A phenylalanine flanked by leucines, with acidic residues close by on both sides, marks a loop of our target, a DUF2577 family protein from Cellulosilyticum. The binder facing it is an antibody Fv.

The target sequence, possibly one domain of the protein: MINNPYNGILSIIKQQNNTSSPAVVIGKVISNNPLSVSIGELFLDREDLMVNENIKGFNQGDTLAMVPTSNKQKYIILCKVVNL

The starting antibody: VH: QVQLQQSDAELVKPGASVKISCKASGYNFTFFGLHWVKQKPEQGLEWIGYIKPENGETKYNEKFKGKATLTADKSSSTAYMQLNSLTSEDSAVYFCKMIAQGYWGQGTTLTVSS VL: DIVMTQSQKFMSTSLGNRVSVTCKASQNVYKRLAWFQQKPGQSPKTLIYSAHKRASGVPDRFTGSGSGTDFTLTINNVQSEDLAEYFCQQFDEAPYTFGGGTKLEIK

Predicted starting complex, target first:
């Protein structure tokens, strides 16, 4: 059972194993049309983002699990998360 | 519209403490960290630290650890910076700001004078 | 700490001209850089974030460029209201340090 989001995550980890450990960061959806996301000090818009294609939509205030690309030019939205 | 309204200027004696406020409006206070910046004439701008109002998380410039204490009150959408053990070197204009959106407070002038 | 250097402390130009303000980081900060404008007697105002993105309400004659260590704020068609000091700030690694500023005069 191969999961496309898992393969994307694995690819990022393999790319980073020779330089640094992967860092999962928490983002927050600031607006959903157009999509914008904050990660602490950073404000990200469409040009900064890659999205797991299986996510059906975003709502303002959604919390996201994200990873940067190795050159930190883009952030990959892996999934929405919630606290239990 | 986003606004960061800071408390009035302060004139205080050396050794005292002061608490500067920054009231946010026009956005969800818990969505962004709030940063503090010091500006002295001819010395430029220094980053003091931030607070994340959502959970109270702080990060400080090492130069200001022990000098500054950052807090936030979600119910009033207000962040605070307390400056302790004041000396003339603490005389400056202090700003609160949001980094990502770039909104700045109007500044609070602190004068420490004997 | 990352040192941000604005090598020109003062610049002078004329209305309608183009001016470029430079900022150099002591290490790679990627595109994690912002430009601020501070007019005399006022608080700073963000012009550019993420090296090239204009903040809301900023005229398109202000542009930011560069990545890594070398960054430029370009002001096209300089107006009288552009009399101000311009600062860069990096947001890659705390402490989030500022450049020393560049004061722009309009002659």
């Amino acid at each position: 059972m191969i999961n496309n989001p898992y393969n994307g995550i694995l690819s990022i980890i393999k790319q980073q194993n020779n330089t640094s450990s992967p860092a999962v960061v928490i983002g927050k959806v600031i607006s959903n049309n157009p999509l914008s996301v904050s990660i602490g000090e950073l404000f990200l818009d469409r040009e900064d983002l890659m999205v797991n294609e299986n996510i059906k939509g975003f709502n303002q205030g959604d919390t996201l699990a994200m990873v940067p690309t190795s050159n930190k030019q883009k952030y990959i939205i892996l999934c929405k998360v919630v606290n239990l | 519209q986003v606004q960061l309204q800071q408390s009035d200027a302060e004139l205080v004696k050396p050794g005292a403490s002061v608490k500067i406020s920054c009231k946010a409006s026009g956005y969800n206070f818990t969505f962004f960290g709030l940063h503090w910046v010091k500006q002295k004439p001819e010395q430029g701008l220094e980053w003091i630290g931030y607070i994340k109002p959502e959970n109270g998380e702080t990060k400080y410039n090492e130069k200001f650890k022990g000098k500054a204490t950052l807090t936030a009150d979600k119910s009033s959408s207000t962040a605070y910076m307390q400056l302790n053990s004041l000396t003339s070197e603490d005389s400056a204009v202090y700003f609160c700001k949001m980094i990502a959106q770039g909104y700045w407070g109007q500044g609070t002038t602190l004068t420490v004078s004997s | 700490d990352i040192v941000m250097t604005q090598s020109q402390k003062f610049m002078s130009t004329s209305l309608g001209n183009r001016v470029s303000v430079t900022c150099k980081a002591s290490q790679n900060v990627y595109k994690r850089l912002a430009w601020f404008q501070q007019k005399p007697g006022q608080s700073p105002k963000t012009l550019i974030y993420s090296a090239h993105k204009r903040a809301s309400g900023v005229p398109d004659r202000f542009t930011g460029s560069g990545s890594g260590t070398d960054f430029t704020l370009t002001i096209n068609n300089v107006q009288s209201e552009d009399l101000a000091e311009y600062f860069c700030q990096q947001f890659d690694e705390a402490p989030y340090t500022f450049g020393g500023g560049t004061k722009l005069e309009i002659k």

Numbering runs sequentially along each chain and follows no antibody scheme. Every structure and effect here is computed, not measured: each outcome reflects how a structure prediction model rates the interface. Each round makes replacements in the incumbent, the best design so far, and is judged against it.

Round 1 tries heavy-chain F31Q, and predicted affinity falls. In CDR-H1, F31 lies across target K28, I30, Q60 and G61, whereas glutamine reaches only I30. A flexible, polar side chain seems a poor substitute for a broad ring on this patch.

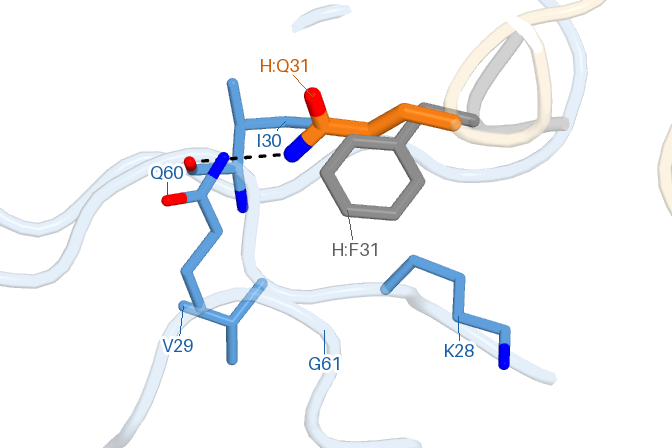
Heavy-chain F31Q by target K28, I30, Q60 and G61, with the old side chain gray, the new one orange and target residues blue. Throughout, dashed lines are the polar contacts of just the one model drawn; the text counts only contacts that most of the models share.

Next door, round 2 makes heavy-chain F32N, which scores below the incumbent. F32 rests against target I30, S38 and F43, the loop's phenylalanine. The variant cannot be placed reliably, but a small amide plausibly leaves this largely hydrophobic surface uncovered.

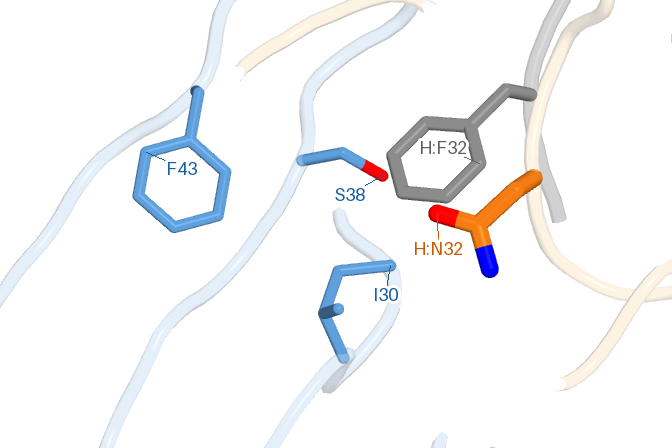
Heavy-chain F32N by target I30, S38 and F43.

With heavy-chain F31A in round 3, computed binding goes down. The model settles on no clear arrangement, though a methyl group could hardly span the surface from target K28 to G61 as the ring does.

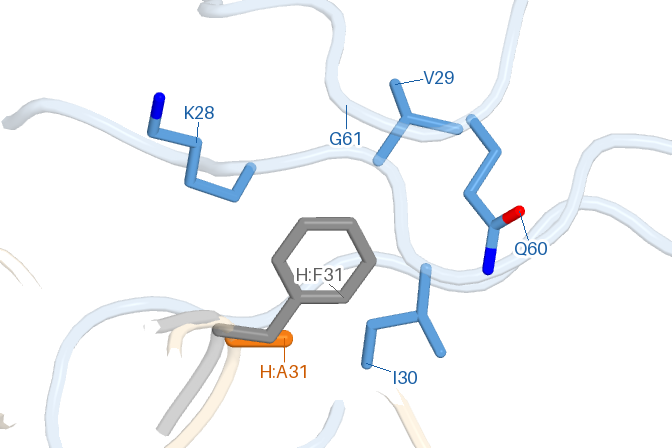
Heavy-chain F31A by target K28, I30, Q60 and G61.

Round 4 combines heavy-chain F32Y and A100I with light-chain Y49V, and the predicted effect is negative. All three original residues touch target F43, so its surroundings gain a hydroxyl and a branched side chain while losing a ring. The new geometry is uncertain, and no single replacement can be blamed.

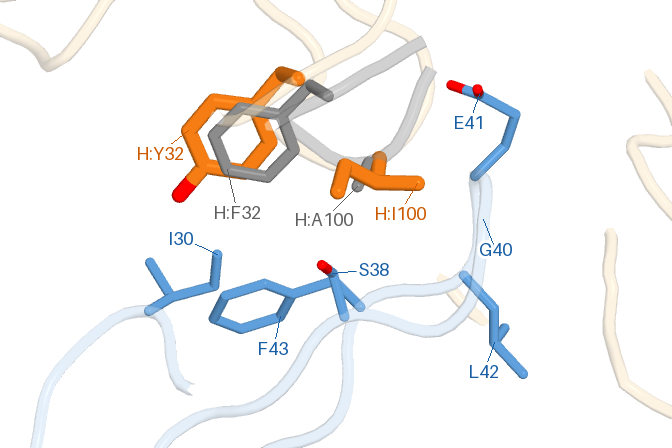
Heavy-chain F32Y and A100I by target I30, S38 and G40 through F43.

Light-chain K53R, in round 5, is expected to reduce affinity sharply. From CDR-L2, K53 forms salt bridges with target D45, E47 and D48. Arginine keeps the charge but yields no dependable structure. Perhaps its wide, flat tip cannot fit where lysine's compact amino group sits.

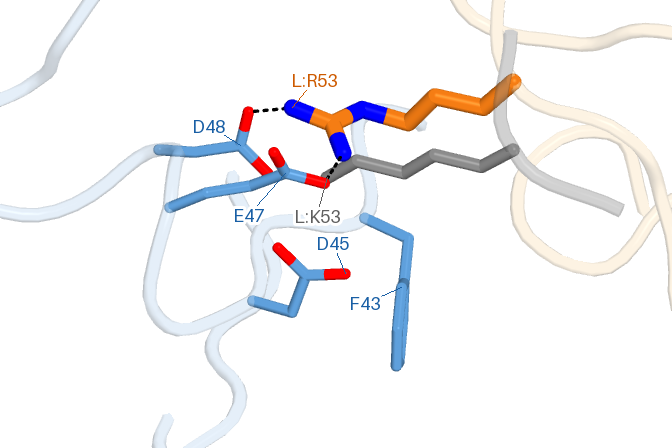
Light-chain K53R by target D45, E47 and D48.

Round 6 tests heavy-chain F31V, and predicted affinity falls. The variant's position on the target is unresolved. Since valine fails to improve matters, as glutamine and alanine did, the patch around target I30 probably needs the ring's size and shape as well as its hydrophobicity.

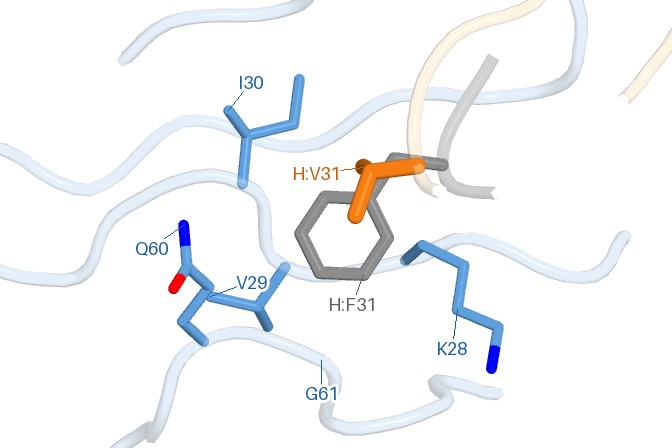
Heavy-chain F31V by target K28, I30, Q60 and G61.

In round 7, heavy-chain Q101M scores above the incumbent and is carried forward. This CDR-H3 glutamine only grazes target F43, while methionine settles against it, as a pliable, nonpolar side chain readily does against an aromatic ring. Light-chain Y49, a framework residue, also gains hydrogen bonds to the backbone of target E41 and F43.

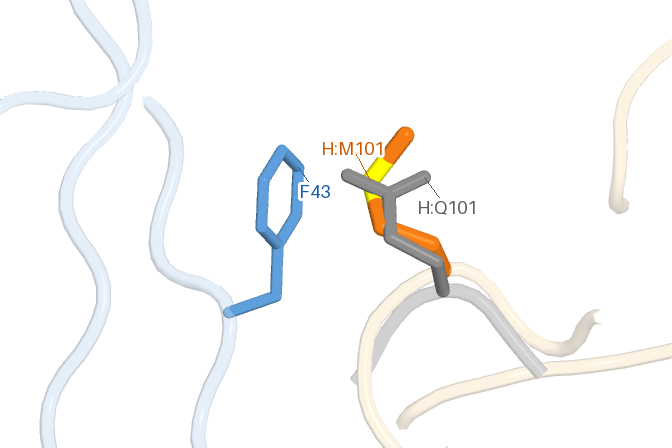
Heavy-chain Q101M by target F43.

Round 8 makes light-chain D92N, and computed binding is essentially unchanged. Neither residue maintains contact with the target from this CDR-L3 position, which may be why removing the charge matters so little. The replacement is not kept.

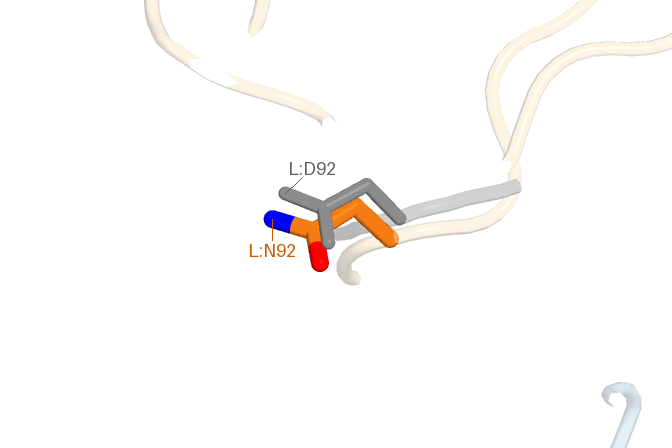
Light-chain D92N, with no target residue near enough to draw.

Round 9 joins light-chain D92N to heavy-chain I99P and A100E. Predicted affinity rises, and all three enter the incumbent. Heavy-chain P99 keeps isoleucine's contact with target E41 and adds L42. Where alanine only brushed the target loop, heavy-chain E100 lies against L42 and hydrogen bonds to the backbone of F43. Light-chain N92 now finds a hydrogen bond to target Q73.

The wider interface shifts too. The backbones of heavy-chain F31 and G33 bond to target S38 and G40, respectively, and heavy-chain Y50 takes over from H35 in bonding to target E41. Light-chain Y30 and R32 lose their packing against target K72 and L42. This round alone cannot divide the credit.

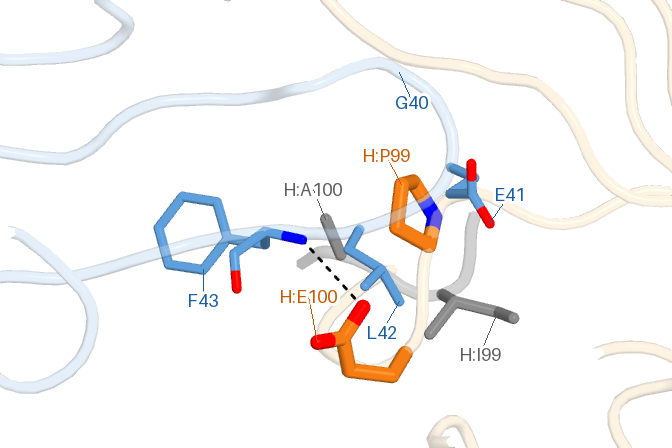
Heavy-chain I99P and A100E by target G40 through F43, with the old binder laid onto the new pose.

Heavy-chain E100N, in round 10's place or any other, would be a separate question from the one asked next: round 10 combines heavy-chain F31L with light-chain Y30Q and S50F, and computed binding goes down steeply. The replacements remove the heavy-chain ring from the patch around target I30, take light-chain Y30's ring away from target N71 and Q73, and add bulk where light-chain S50 had no lasting contact. With no trustworthy structure, their shares of the loss are unknown.

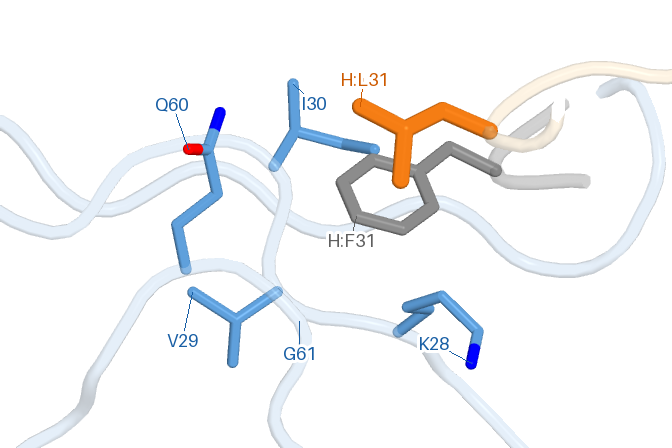
Heavy-chain F31L by target K28, I30, Q60 and G61.

In round 11, heavy-chain E100N scores level with the incumbent, so glutamate stays. Asparagine preserves both the contact with target L42 and the hydrogen bond to the F43 backbone, and light-chain K53 gains packing against target D45. The negative charge therefore looks dispensable.

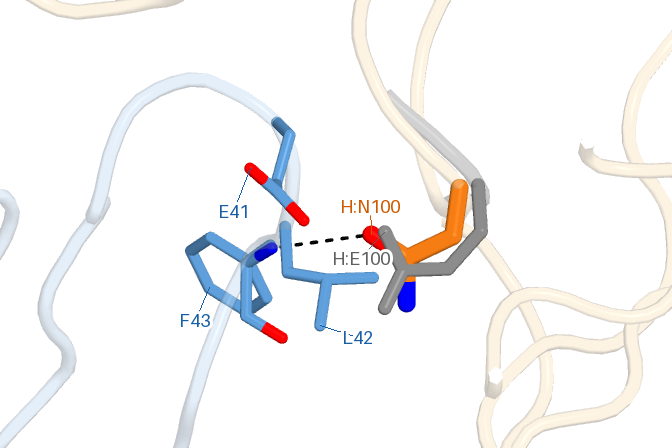
Heavy-chain E100N by target E41, L42 and F43.

Round 12 tries heavy-chain E100A, and the predicted effect is strongly negative. Alanine loses the target L42 contact and the F43 backbone bond, merely skimming E41. The bonds that heavy-chain F31, G33 and Y50 gained in round 9 vanish, and the older contacts return. Together with the asparagine result, this suggests that a polar side chain reaching the target backbone holds the newer arrangement in place.

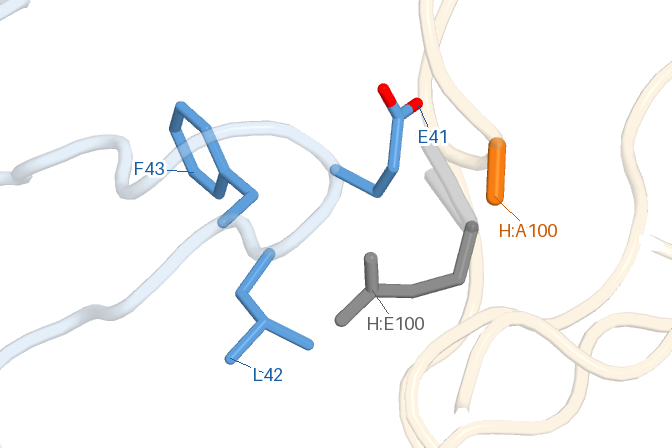
Heavy-chain E100A by target E41, L42 and F43.

Heavy-chain G33A, in round 13, is expected to enhance affinity and joins the incumbent. Glycine's backbone bond to target G40 gives way to alanine nestling against that residue, which has no side chain to obstruct a methyl group. Heavy-chain H35 gains a bond to the G40 backbone, and heavy-chain E100 adds a backbone-to-backbone bond with target E41. Heavy-chain Y50 moves from target E41 to G40, which heavy-chain K52 leaves. A snugger fit around the loop is the likely benefit.

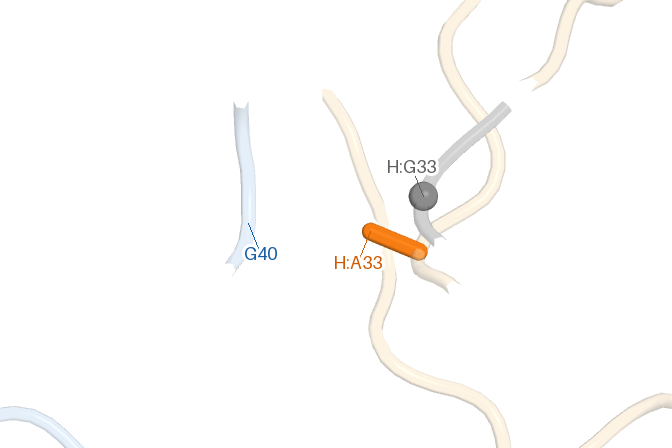
Heavy-chain G33A by target G40.

Round 14 makes light-chain K31R, and predicted affinity falls. In the incumbent, this CDR-L1 lysine forms salt bridges with target E47 and D48, but arginine retains only E47. As with light-chain K53, the acidic patch seems sensitive to the shape of the charged group.

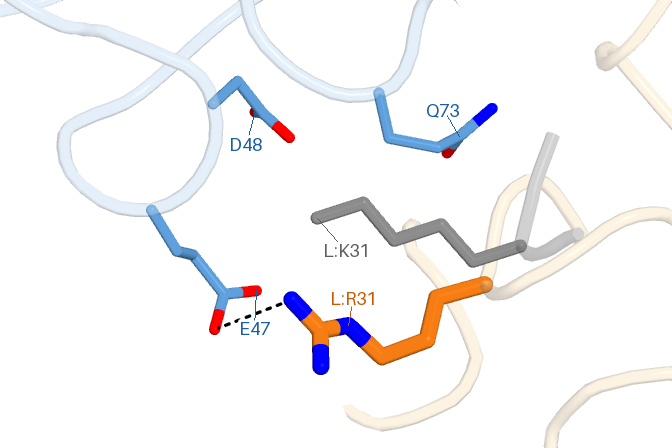
Light-chain K31R by target E47, D48 and Q73.

Round 15 brings together heavy-chain F31L and M101Y with light-chain Y30N, and scores far below the incumbent. Heavy-chain L31 keeps the backbone bond to target S38 and the contact with K28, but abandons I30, Q60 and G61. Heavy-chain Y101 still meets target F43, and light-chain N30 makes new hydrogen bonds to target Q73 and the N71 backbone. Elsewhere, heavy-chain H35 and Y50 let go of target G40. The shrunken contact at heavy-chain 31 echoes round 1, though its contribution is not isolated.

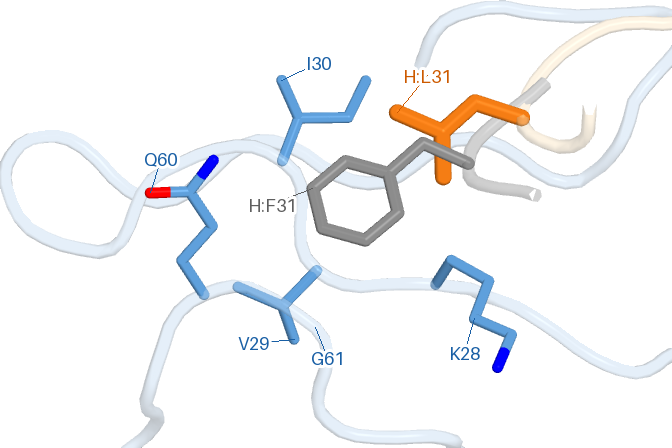
Heavy-chain F31L by target K28, I30, Q60 and G61.

With heavy-chain P99Y and light-chain Y49G and E93L in round 16, computed binding drops substantially. Tyrosine at heavy-chain 99 contacts target F43 where proline contacted E41, while light-chain G49 gives up F43 altogether. Light-chain 93 stays clear of the target either way. Heavy-chain H35 and Y50 again lose target G40, so the combination may unseat the loop.

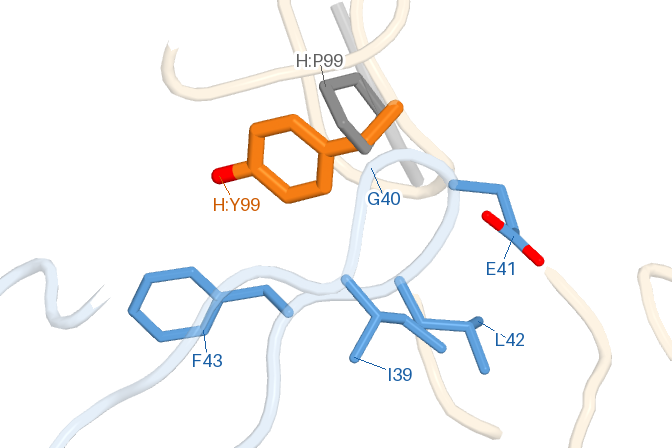
Heavy-chain P99Y by target I39 through F43.

Round 17 tests light-chain R32G, which is expected to reduce affinity greatly. In the incumbent, R32 leans on target L42, forms a salt bridge with D48, and hydrogen bonds to the side chain and backbone of Q73. Glycine does none of this. Light-chain Y30 and K31 pick up contacts with target K72 and Q73, but the heavy chain loses bonds to target S38 and G40, suggesting that this arginine steadies the whole interface.

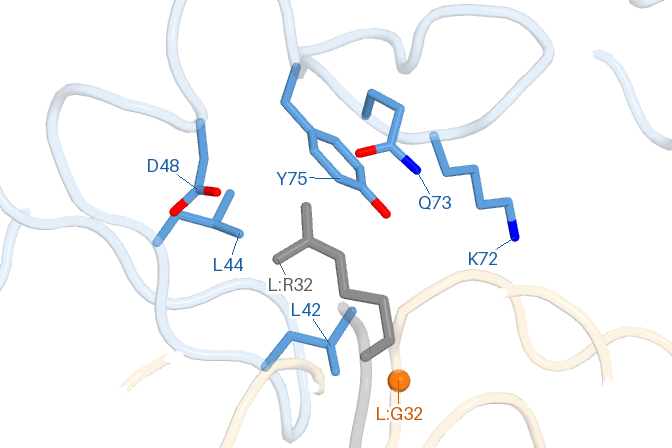
Light-chain R32G by target L42, D48, Q73 and Y75.

The best design overall is the one from round 13, carrying heavy-chain G33A, I99P, A100E and Q101M and light-chain D92N. It scores far above the starting antibody, although its modelled interface is only moderately confident.

Its sequence: VH: QVQLQQSDAELVKPGASVKISCKASGYNFTFFALHWVKQKPEQGLEWIGYIKPENGETKYNEKFKGKATLTADKSSSTAYMQLNSLTSEDSAVYFCKMPEMGYWGQGTTLTVSS VL: DIVMTQSQKFMSTSLGNRVSVTCKASQNVYKRLAWFQQKPGQSPKTLIYSAHKRASGVPDRFTGSGSGTDFTLTINNVQSEDLAEYFCQQFNEAPYTFGGGTKLEIK

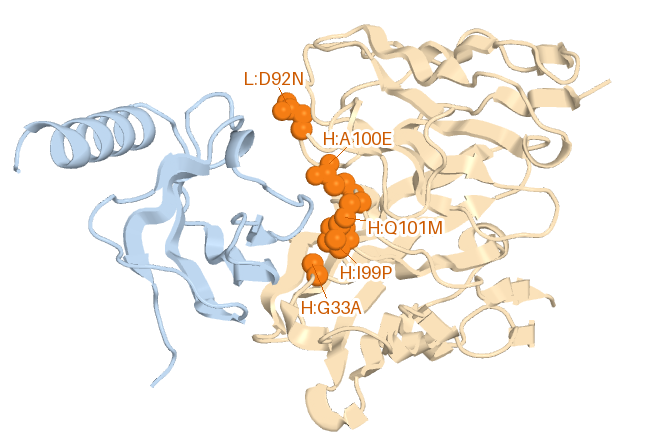
The whole final complex, with the target pale blue, the binder pale orange and side chains that differ from the start as orange spheres.

For this target, the predictions favor a close grip on the loop from G40 to F43. That means alanine at heavy-chain 33 against G40, a hydrogen-bonding glutamate or asparagine at heavy-chain 100 for the F43 backbone, and methionine at heavy-chain 101 against its ring. Heavy-chain P99 and light-chain Y49 and N92 belong to the best design, but their individual value is unresolved.

Around the loop, the predictions favor phenylalanines at heavy-chain 31 and 32 over the target's I30 patch, lysines at light-chain 31 and 53 facing the acidic D45, E47 and D48, and arginine at light-chain 32 linking target L42, D48 and Q73. They argue against shrinking those rings, stripping the side chain from heavy-chain 100 or light-chain 32, and assuming that arginine can stand in for lysine.